# Fitting a nanobody to the hydrophobic surface of RsfS

An exposed patch of aromatic and aliphatic side chains poses an awkward chemical problem. A binder has to cover it closely enough to exclude water, while accommodating the acidic groups and backbone atoms around it, which water already satisfies. This site on the ribosomal silencing factor RsfS, from an unclassified Candidatus Bipolaricaulota bacterium, presented such a mixture across helices, strands and loops.

The binder was a 121-residue nanobody, numbered here sequentially along its chain rather than by an antibody scheme. All structures and outcomes below were computed, and none was tested experimentally.

Target sequence: MHIIEDKKGTHPVILDMRDTTIPTSWFLIAEGEHPLHVRALAEELLEKLPLEPSHLEGLTEGRWVLLDYGGVVIHLFEREARSFYDLEGLWSDKVVPNPE

Starting nanobody: QVQLQESGGGLVQAGGSLRLSCTYSGQTSLIVLLGWFRQAPGKERETVATISVGRNIPQYADAVKGRFTISRDNAKDTVYLEMNSLKPEDTAVYYCASSDILKGPGGFNNWGQGTQVTVSS

Backbone model:
Amino acid sequence: MHIIEDKKGTHPVILDMRDTTIPTSWFLIAEGEHPLHVRALAEELLEKLPLEPSHLEGLTEGRWVLLDYGGVVIHLFEREARSFYDLEGLWSDKVVPNPE
Amino acid sequence: QVQLQESGGGLVQAGGSLRLSCTYSGQTSLIVLLGWFRQAPGKERETVATISVGRNIPQYADAVKGRFTISRDNAKDTVYLEMNSLKPEDTAVYYCASSDILKGPGGFNNWGQGTQVTVSS
Repeated sequence: MHIIEDKKGTHPVILDMRDTTIPTSWFLIAEGEHPLHVRALAEELLEKLPLEPSHLEGLTEGRWVLLDYGGVVIHLFEREARSFYDLEGLWSDKVVPNPE
Repeated sequence: QVQLQESGGGLVQAGGSLRLSCTYSGQTSLIVLLGWFRQAPGKERETVATISVGRNIPQYADAVKGRFTISRDNAKDTVYLEMNSLKPEDTAVYYCASSDILKGPGGFNNWGQGTQVTVSS
């Protein structure tokens, strides 16, 4: 998660999914300015995290990249797509307050 | 699992209107997109319209833009396709489908059985 937080303009948000029917504990939602930025973020995570994701989707297009690490599912959106899907609105009661 | 059931298909004259309905049930909290697709005989299945669950934002194929409207009634767990100014080219089996949050942008992974729409000239 420090990889995402160290990048300007990603605006990371964490959702606490532990009390939901979805089989994970956390969503991490972040954005890139455009599809190339999203792909760069995703590729950096793949390179630097010690685990392989059990499911990876959307890397080529860079509109929405999903990285499923089991206990954490990472959603990387281009900016328009983040607003379009609006997972934060759909699960607004699960948003973990950002200390920054 | 998400279950989807279409209804409302039938025979209609060119220029006419139909409204398709699709009820969804089961693990509906997984749904991020709902959509209508169609497949004419001898052709590949194509997207007609989609709607996002988060913001109810519709998107349409060019061939139906301005003639078809997708909408949701969340209280009834139902998505609609209102089809106006129908053309013989709209003849197809129409499918309702949903996209699962944990599958990402990989497409629509739950499908109904389809309902036939036939537009006579």

In the starting model, the nanobody's CDR1 reached target residues T21, I22, W64, F84, Y85 and W91. CDR2 gathered around the target's F84, while CDR3 covered a largely hydrophobic surface including P23, F27, V73 and L87. Each mutant was made from, and compared with, the best design up to that point, called the working design.

## L33Y+G106T

Applied to this binder, L33Y+G106T was predicted to be strongly detrimental to binding. In CDR1, L33 had rested against the target's F84 and Y85, while G106 in CDR3 had only grazed target E57. The mutant could not be placed reliably on RsfS, so its contacts were unknown. Tyrosine might have crowded the aromatic pair, or threonine might have restricted the loop, but the effects could not be separated. Neither replacement was kept.

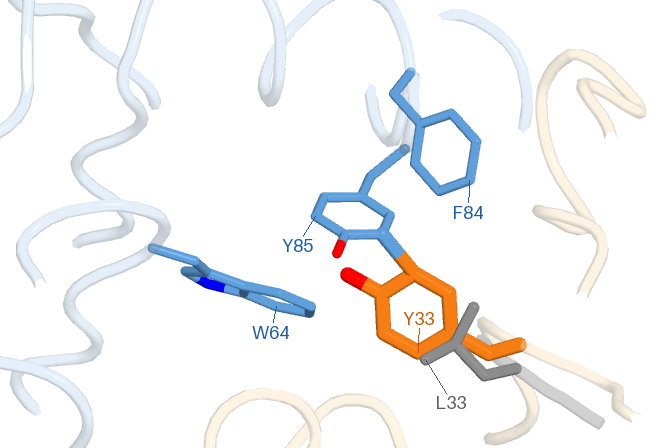
L33Y near target W64, F84 and Y85, with the old side chain in gray, the new one in orange and target residues in blue. The close-ups each come from a single predicted structure, whose polar contacts are dashed; only those that persist from model to model count as bonds in the text.

## L30R

Once L30R was adopted, the binder was expected to hold the target more tightly. The CDR1 leucine had lain against target I22, whereas arginine only brushed I22 and P23. Arginine tolerates solvent better than leucine, which might suit a partly exposed position, but the contacts themselves did not explain the gain. L30R entered the working design.

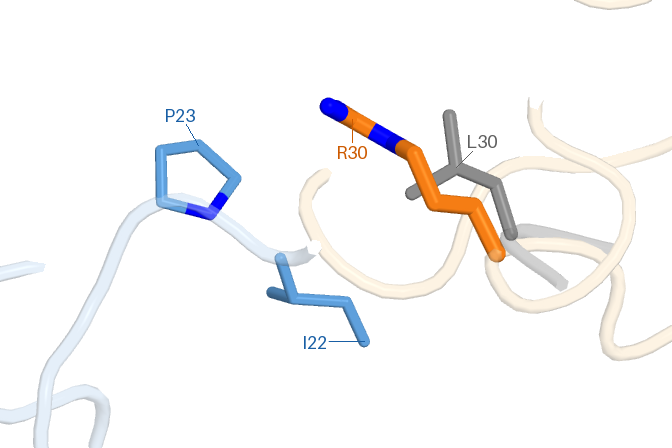
L30R beside target I22 and P23.

## S52E

Predicted affinity for the S52E mutant fell sharply. The small CDR2 serine had sat against the target's F84, and with glutamate there was no dependable model of the complex. A longer, charged side chain plausibly lacked room here, and would be costly to strip of water beside an aromatic ring. S52 stayed.

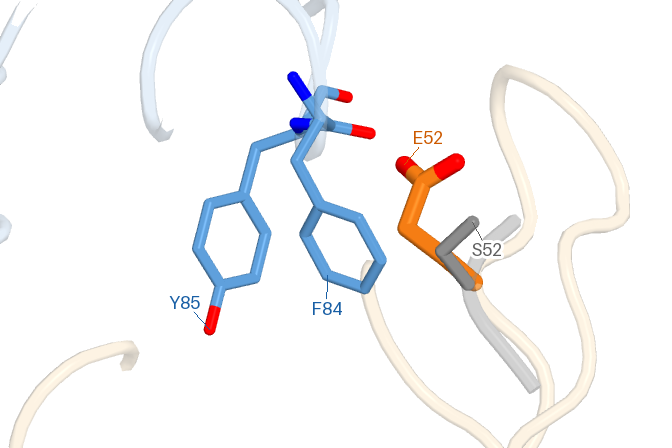
S52E with target F84 and Y85.

## L33S+L102Y

The L33S+L102Y pair was computed to do substantial harm to binding. Serine at CDR1 position 33 lost the target's F84 and scarcely reached Y85. In CDR3, L102 had nestled among target I22, P23, F27 and V73. Tyrosine exchanged F27 for L66 and made a backbone hydrogen bond with target H55.

The surroundings shifted too. Binder R30 settled against I22, V32 met Y85 and S52 hydrogen-bonded to the F84 backbone, while S29 left target W91. The lost aromatic contacts may have outweighed these additions, although neither replacement could be blamed alone. Both were dropped.

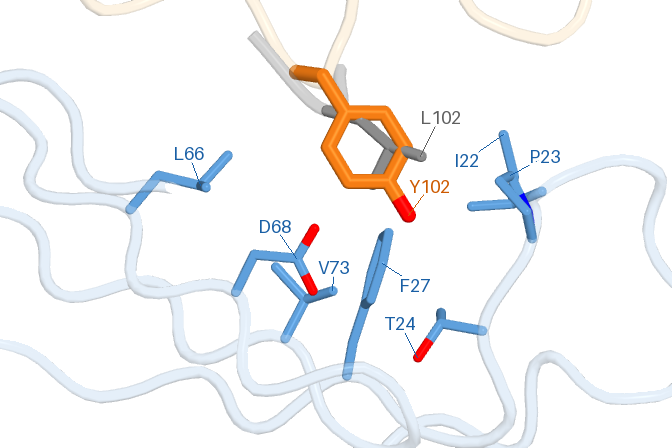
L102Y among target I22, P23, F27, L66 and V73.

## S29Y

With S29Y in place, the binder was predicted to bind about as before. The CDR1 serine had hydrogen-bonded to target T21 and touched W91. Tyrosine gave up the T21 bond, spread across T20, I22 and W91, and hydrogen-bonded to W91. Binder R30 and I101 also gained contact with target I22, and I101 with W64. The broader coverage brought no clear advantage, and the working design kept serine.

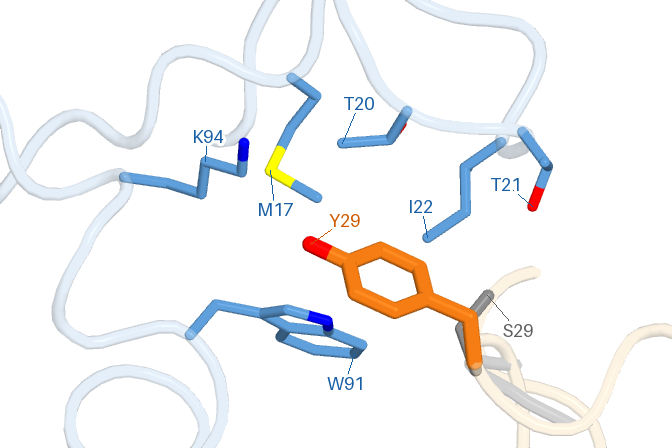
S29Y near target T20, T21, I22 and W91.

## R55S+I101V

Modelled affinity for R55S+I101V went up. In CDR2, R55 had formed a salt bridge with target D86 and a hydrogen bond to the S83 backbone. Serine instead lay against F84 and bonded to its backbone, and binder S52 gained a bond to that backbone as well. In CDR3, valine preserved the contacts of I101 with target F27 and L87 and added W91. Meanwhile, binder R30 moved against target I22, and S29 lost its contact with W91.

Shorter side chains may have let the loops seat more closely, though this mutant could not apportion the credit. Both replacements joined L30R in the working design.

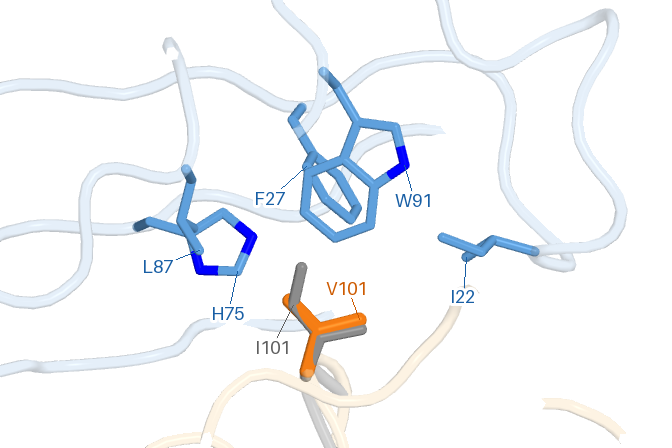
I101V with target F27, L87 and W91.

## G104W

Introducing G104W was predicted to impair binding. This CDR3 glycine had lightly touched the target's W64 and L66, and tryptophan managed only a glancing contact with E57. The large ring found little to cover, and may also have denied the loop a backbone shape available to glycine. G104 was retained.

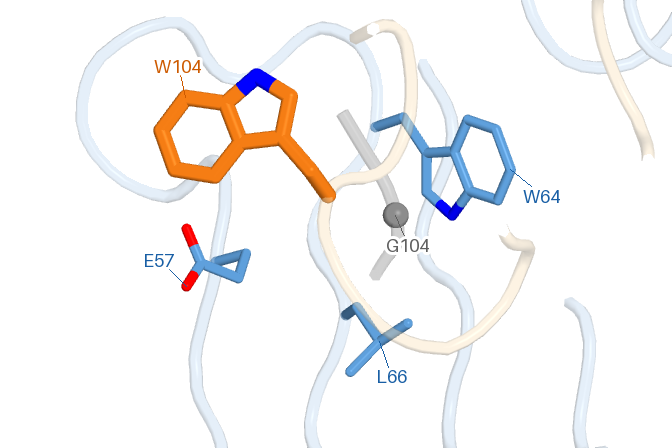
G104W near target E57, W64 and L66.

## P105F

Carrying P105F, the binder was expected to hold RsfS more loosely. The CDR3 proline had fitted against target E57 and W64, whereas phenylalanine lay against target E61 and R63. Trading a tryptophan partner for charged neighbors probably served a hydrophobic side chain poorly, and the loop also lost proline's rigidity. P105 remained.

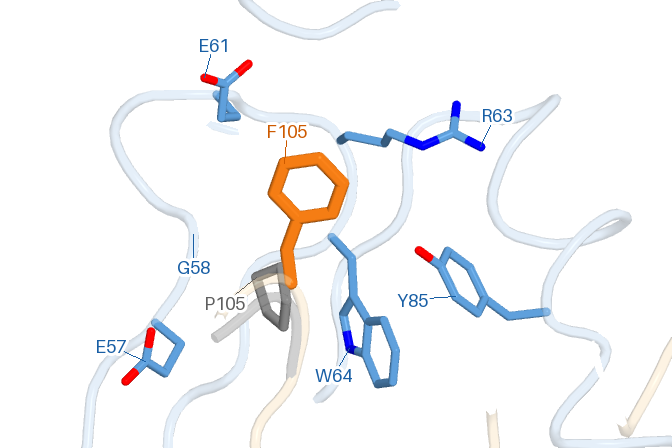
P105F with target E57, E61, R63 and W64.

## G106R

Predicted affinity for G106R stayed about the same. Where the CDR3 glycine had hardly reached target E57, arginine lay against it and formed a salt bridge. Surface ion pairs often repay little more than the cost of displacing water and ordering a flexible side chain, which could explain the result. The replacement was not kept.

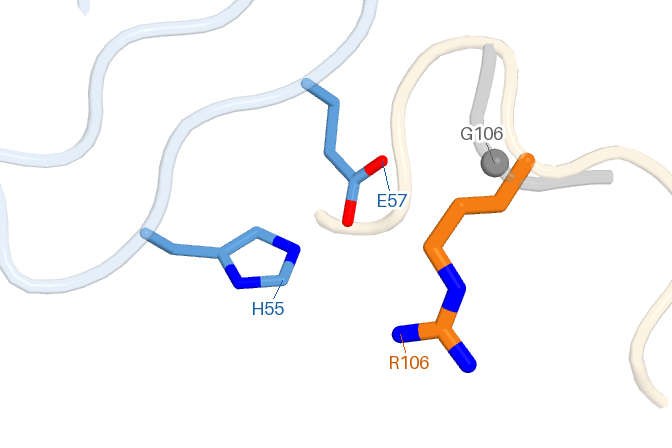
G106R near target H55 and E57.

## S55N

In the working design, S55N was computed to be highly detrimental to binding. The CDR2 serine had both touched target F84 and hydrogen-bonded to its backbone. Asparagine bonded to the backbones of S83 and F84, but its side chain rested against D86 instead of F84. A compact fit against F84 seemed to matter more than additional hydrogen bonding, and serine stayed.

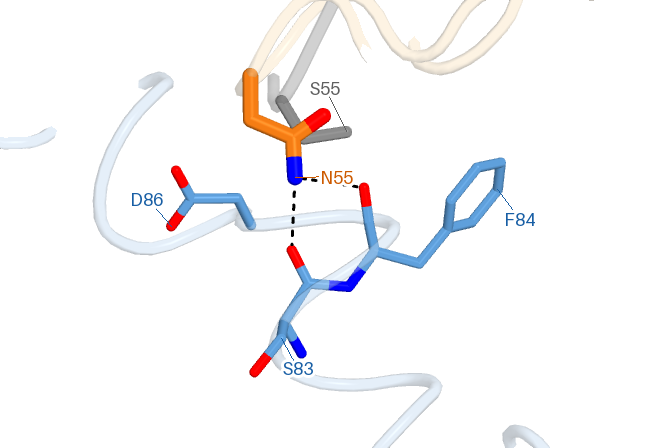
S55N beside target S83, F84 and D86.

## G54R

After G54R, the binder was predicted to bind far more weakly. The CDR2 glycine had skimmed target Y85, D86 and L90. Arginine reached D86, G89 and L90 and formed a salt bridge with D86, but the neighboring binder residue S55 lost its close fit against target F84. Making room for arginine may have disturbed the loop at a cost the ion pair could not cover. G54 was kept.

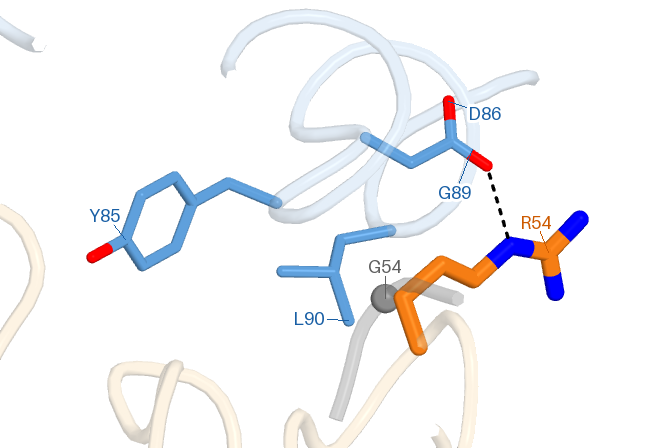
G54R with target Y85, D86, G89 and L90.

## L33T

Computed affinity for L33T was essentially unchanged. Threonine surrendered the CDR1 leucine's contact with target F84 and only grazed Y85. Those leucine contacts therefore appeared dispensable. Serine had made similarly sparse contact in L33S+L102Y, so suspicion for that loss shifted toward L102Y, although L33S was never tried alone. The working design retained L33.

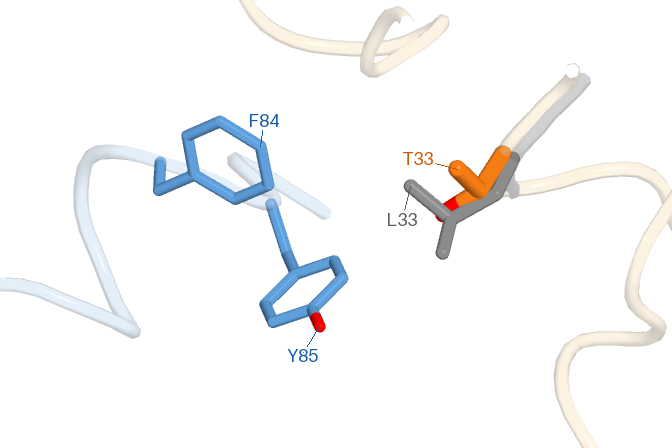
L33T beside target F84 and Y85.

## S29Y on the L30R+R55S+I101V background

Applied to this version of the binder, S29Y was predicted to benefit binding. Tyrosine again covered target T20, I22 and W91 and hydrogen-bonded to W91, but the serine it replaced now offered only the bond to T21. Because S29 had lost W91 when R55S+I101V came in, the ring may have filled a gap that had not existed earlier. The value of the replacement depended on its background, and this time it was carried forward.

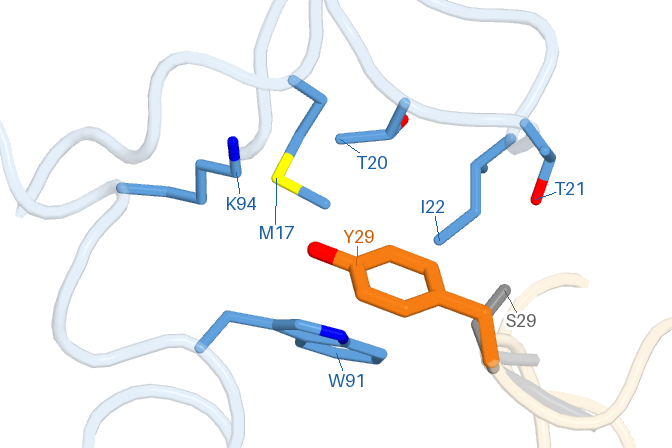
S29Y among target T20, T21, I22 and W91.

## S52Y+L102H

With S52Y+L102H, the binder was expected to bind much more loosely. S52 in CDR2 had touched target F84 and bonded to its backbone, and L102 in CDR3 had occupied the patch formed by I22, P23, F27 and V73. No trustworthy arrangement of the mutant complex emerged. Tyrosine may have been too large for the first site, or histidine ill matched to the second, but either or both could have been responsible. Neither was adopted.

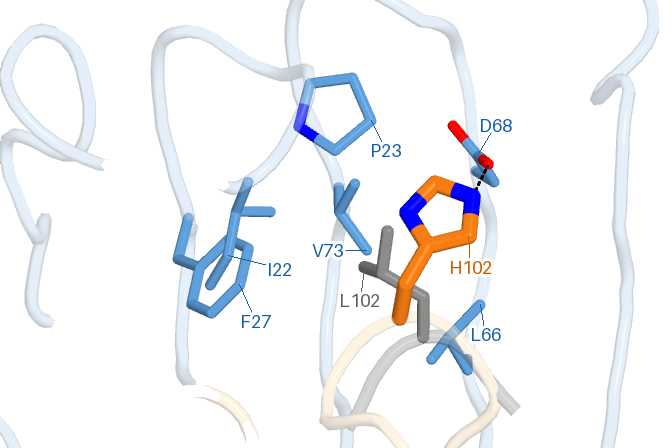
L102H near target I22, P23, F27 and V73.

## G104F

Predicted affinity for G104F went down. Phenylalanine turned the CDR3 glycine's faint contact with target W64 and L66 into a firmer one with W64. Since tryptophan had also lost ground here, with different contacts, the likelier problem was added bulk or the loss of glycine's backbone freedom. G104 stayed.

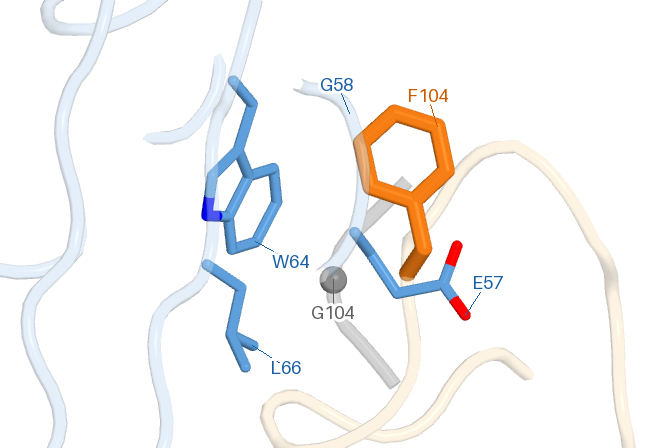
G104F with target W64 and L66.

## S55R

Restoring arginine through S55R was predicted to weaken binding. The CDR2 residue regained its salt bridge with target D86 and hydrogen-bonded to S83, but lost serine's side-chain and backbone contacts with F84. Like asparagine, it leaned toward D86 at the expense of F84. This single reversal suggested that R55S had contributed to the earlier paired gain, while the share of I101V remained unknown. Serine was retained.

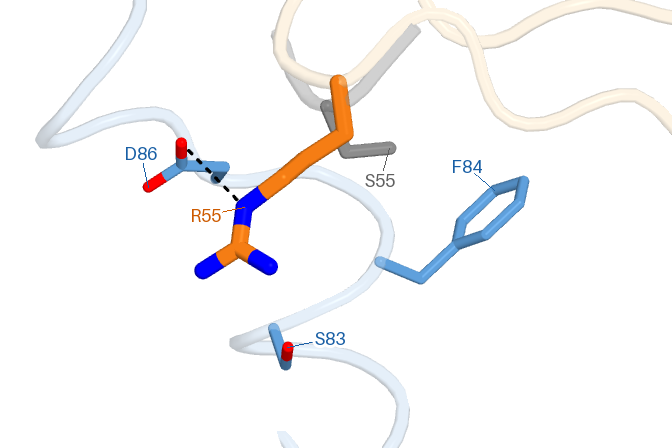
S55R beside target S83, F84 and D86.

## The resulting design

The best design overall carried S29Y+L30R+R55S+I101V. Its interface was modelled with confidence, and its predicted binding was far better than that of the starting nanobody.

Final nanobody: QVQLQESGGGLVQAGGSLRLSCTYSGQTYRIVLLGWFRQAPGKERETVATISVGSNIPQYADAVKGRFTISRDNAKDTVYLEMNSLKPEDTAVYYCASSDVLKGPGGFNNWGQGTQVTVSS

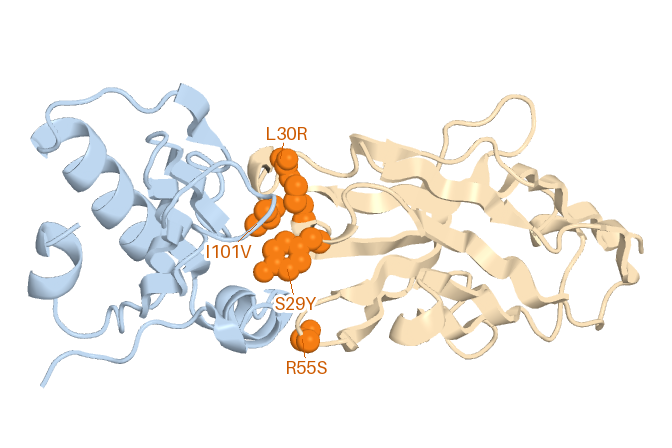
The whole final complex, with the target in pale blue, the binder in pale orange and side chains that differ from the start as orange spheres.

## What this target wanted from a binder

Around the target's F84, the predictions favored small polar side chains. Binder S52 and S55 fitted against that residue and hydrogen-bonded to its backbone, with I57 and Q59 alongside and glycine at 54. Larger side chains at 52, 54 or 55 were the ones to avoid, even when they offered a salt bridge to target D86.

On the hydrophobic surface, the favored design used compact aliphatic residues: V101 against target F27, L87 and W91, and L102 against I22, P23, F27 and V73. Rings at 102 appeared only in paired mutants, but both fared badly. Binder V32 and P105 covered target W64, and the predictions argued against aromatics at 104 or 105.

In CDR1, they favored arginine at 30 and, with S55 and V101 present, tyrosine at 29 to span target T20, I22 and W91. Position 33 accepted leucine or threonine, and a salt bridge from 106 to target E57 added no clear benefit. Overall, predicted binding seemed to depend more on a close fit than on extra bulk or charge pairing.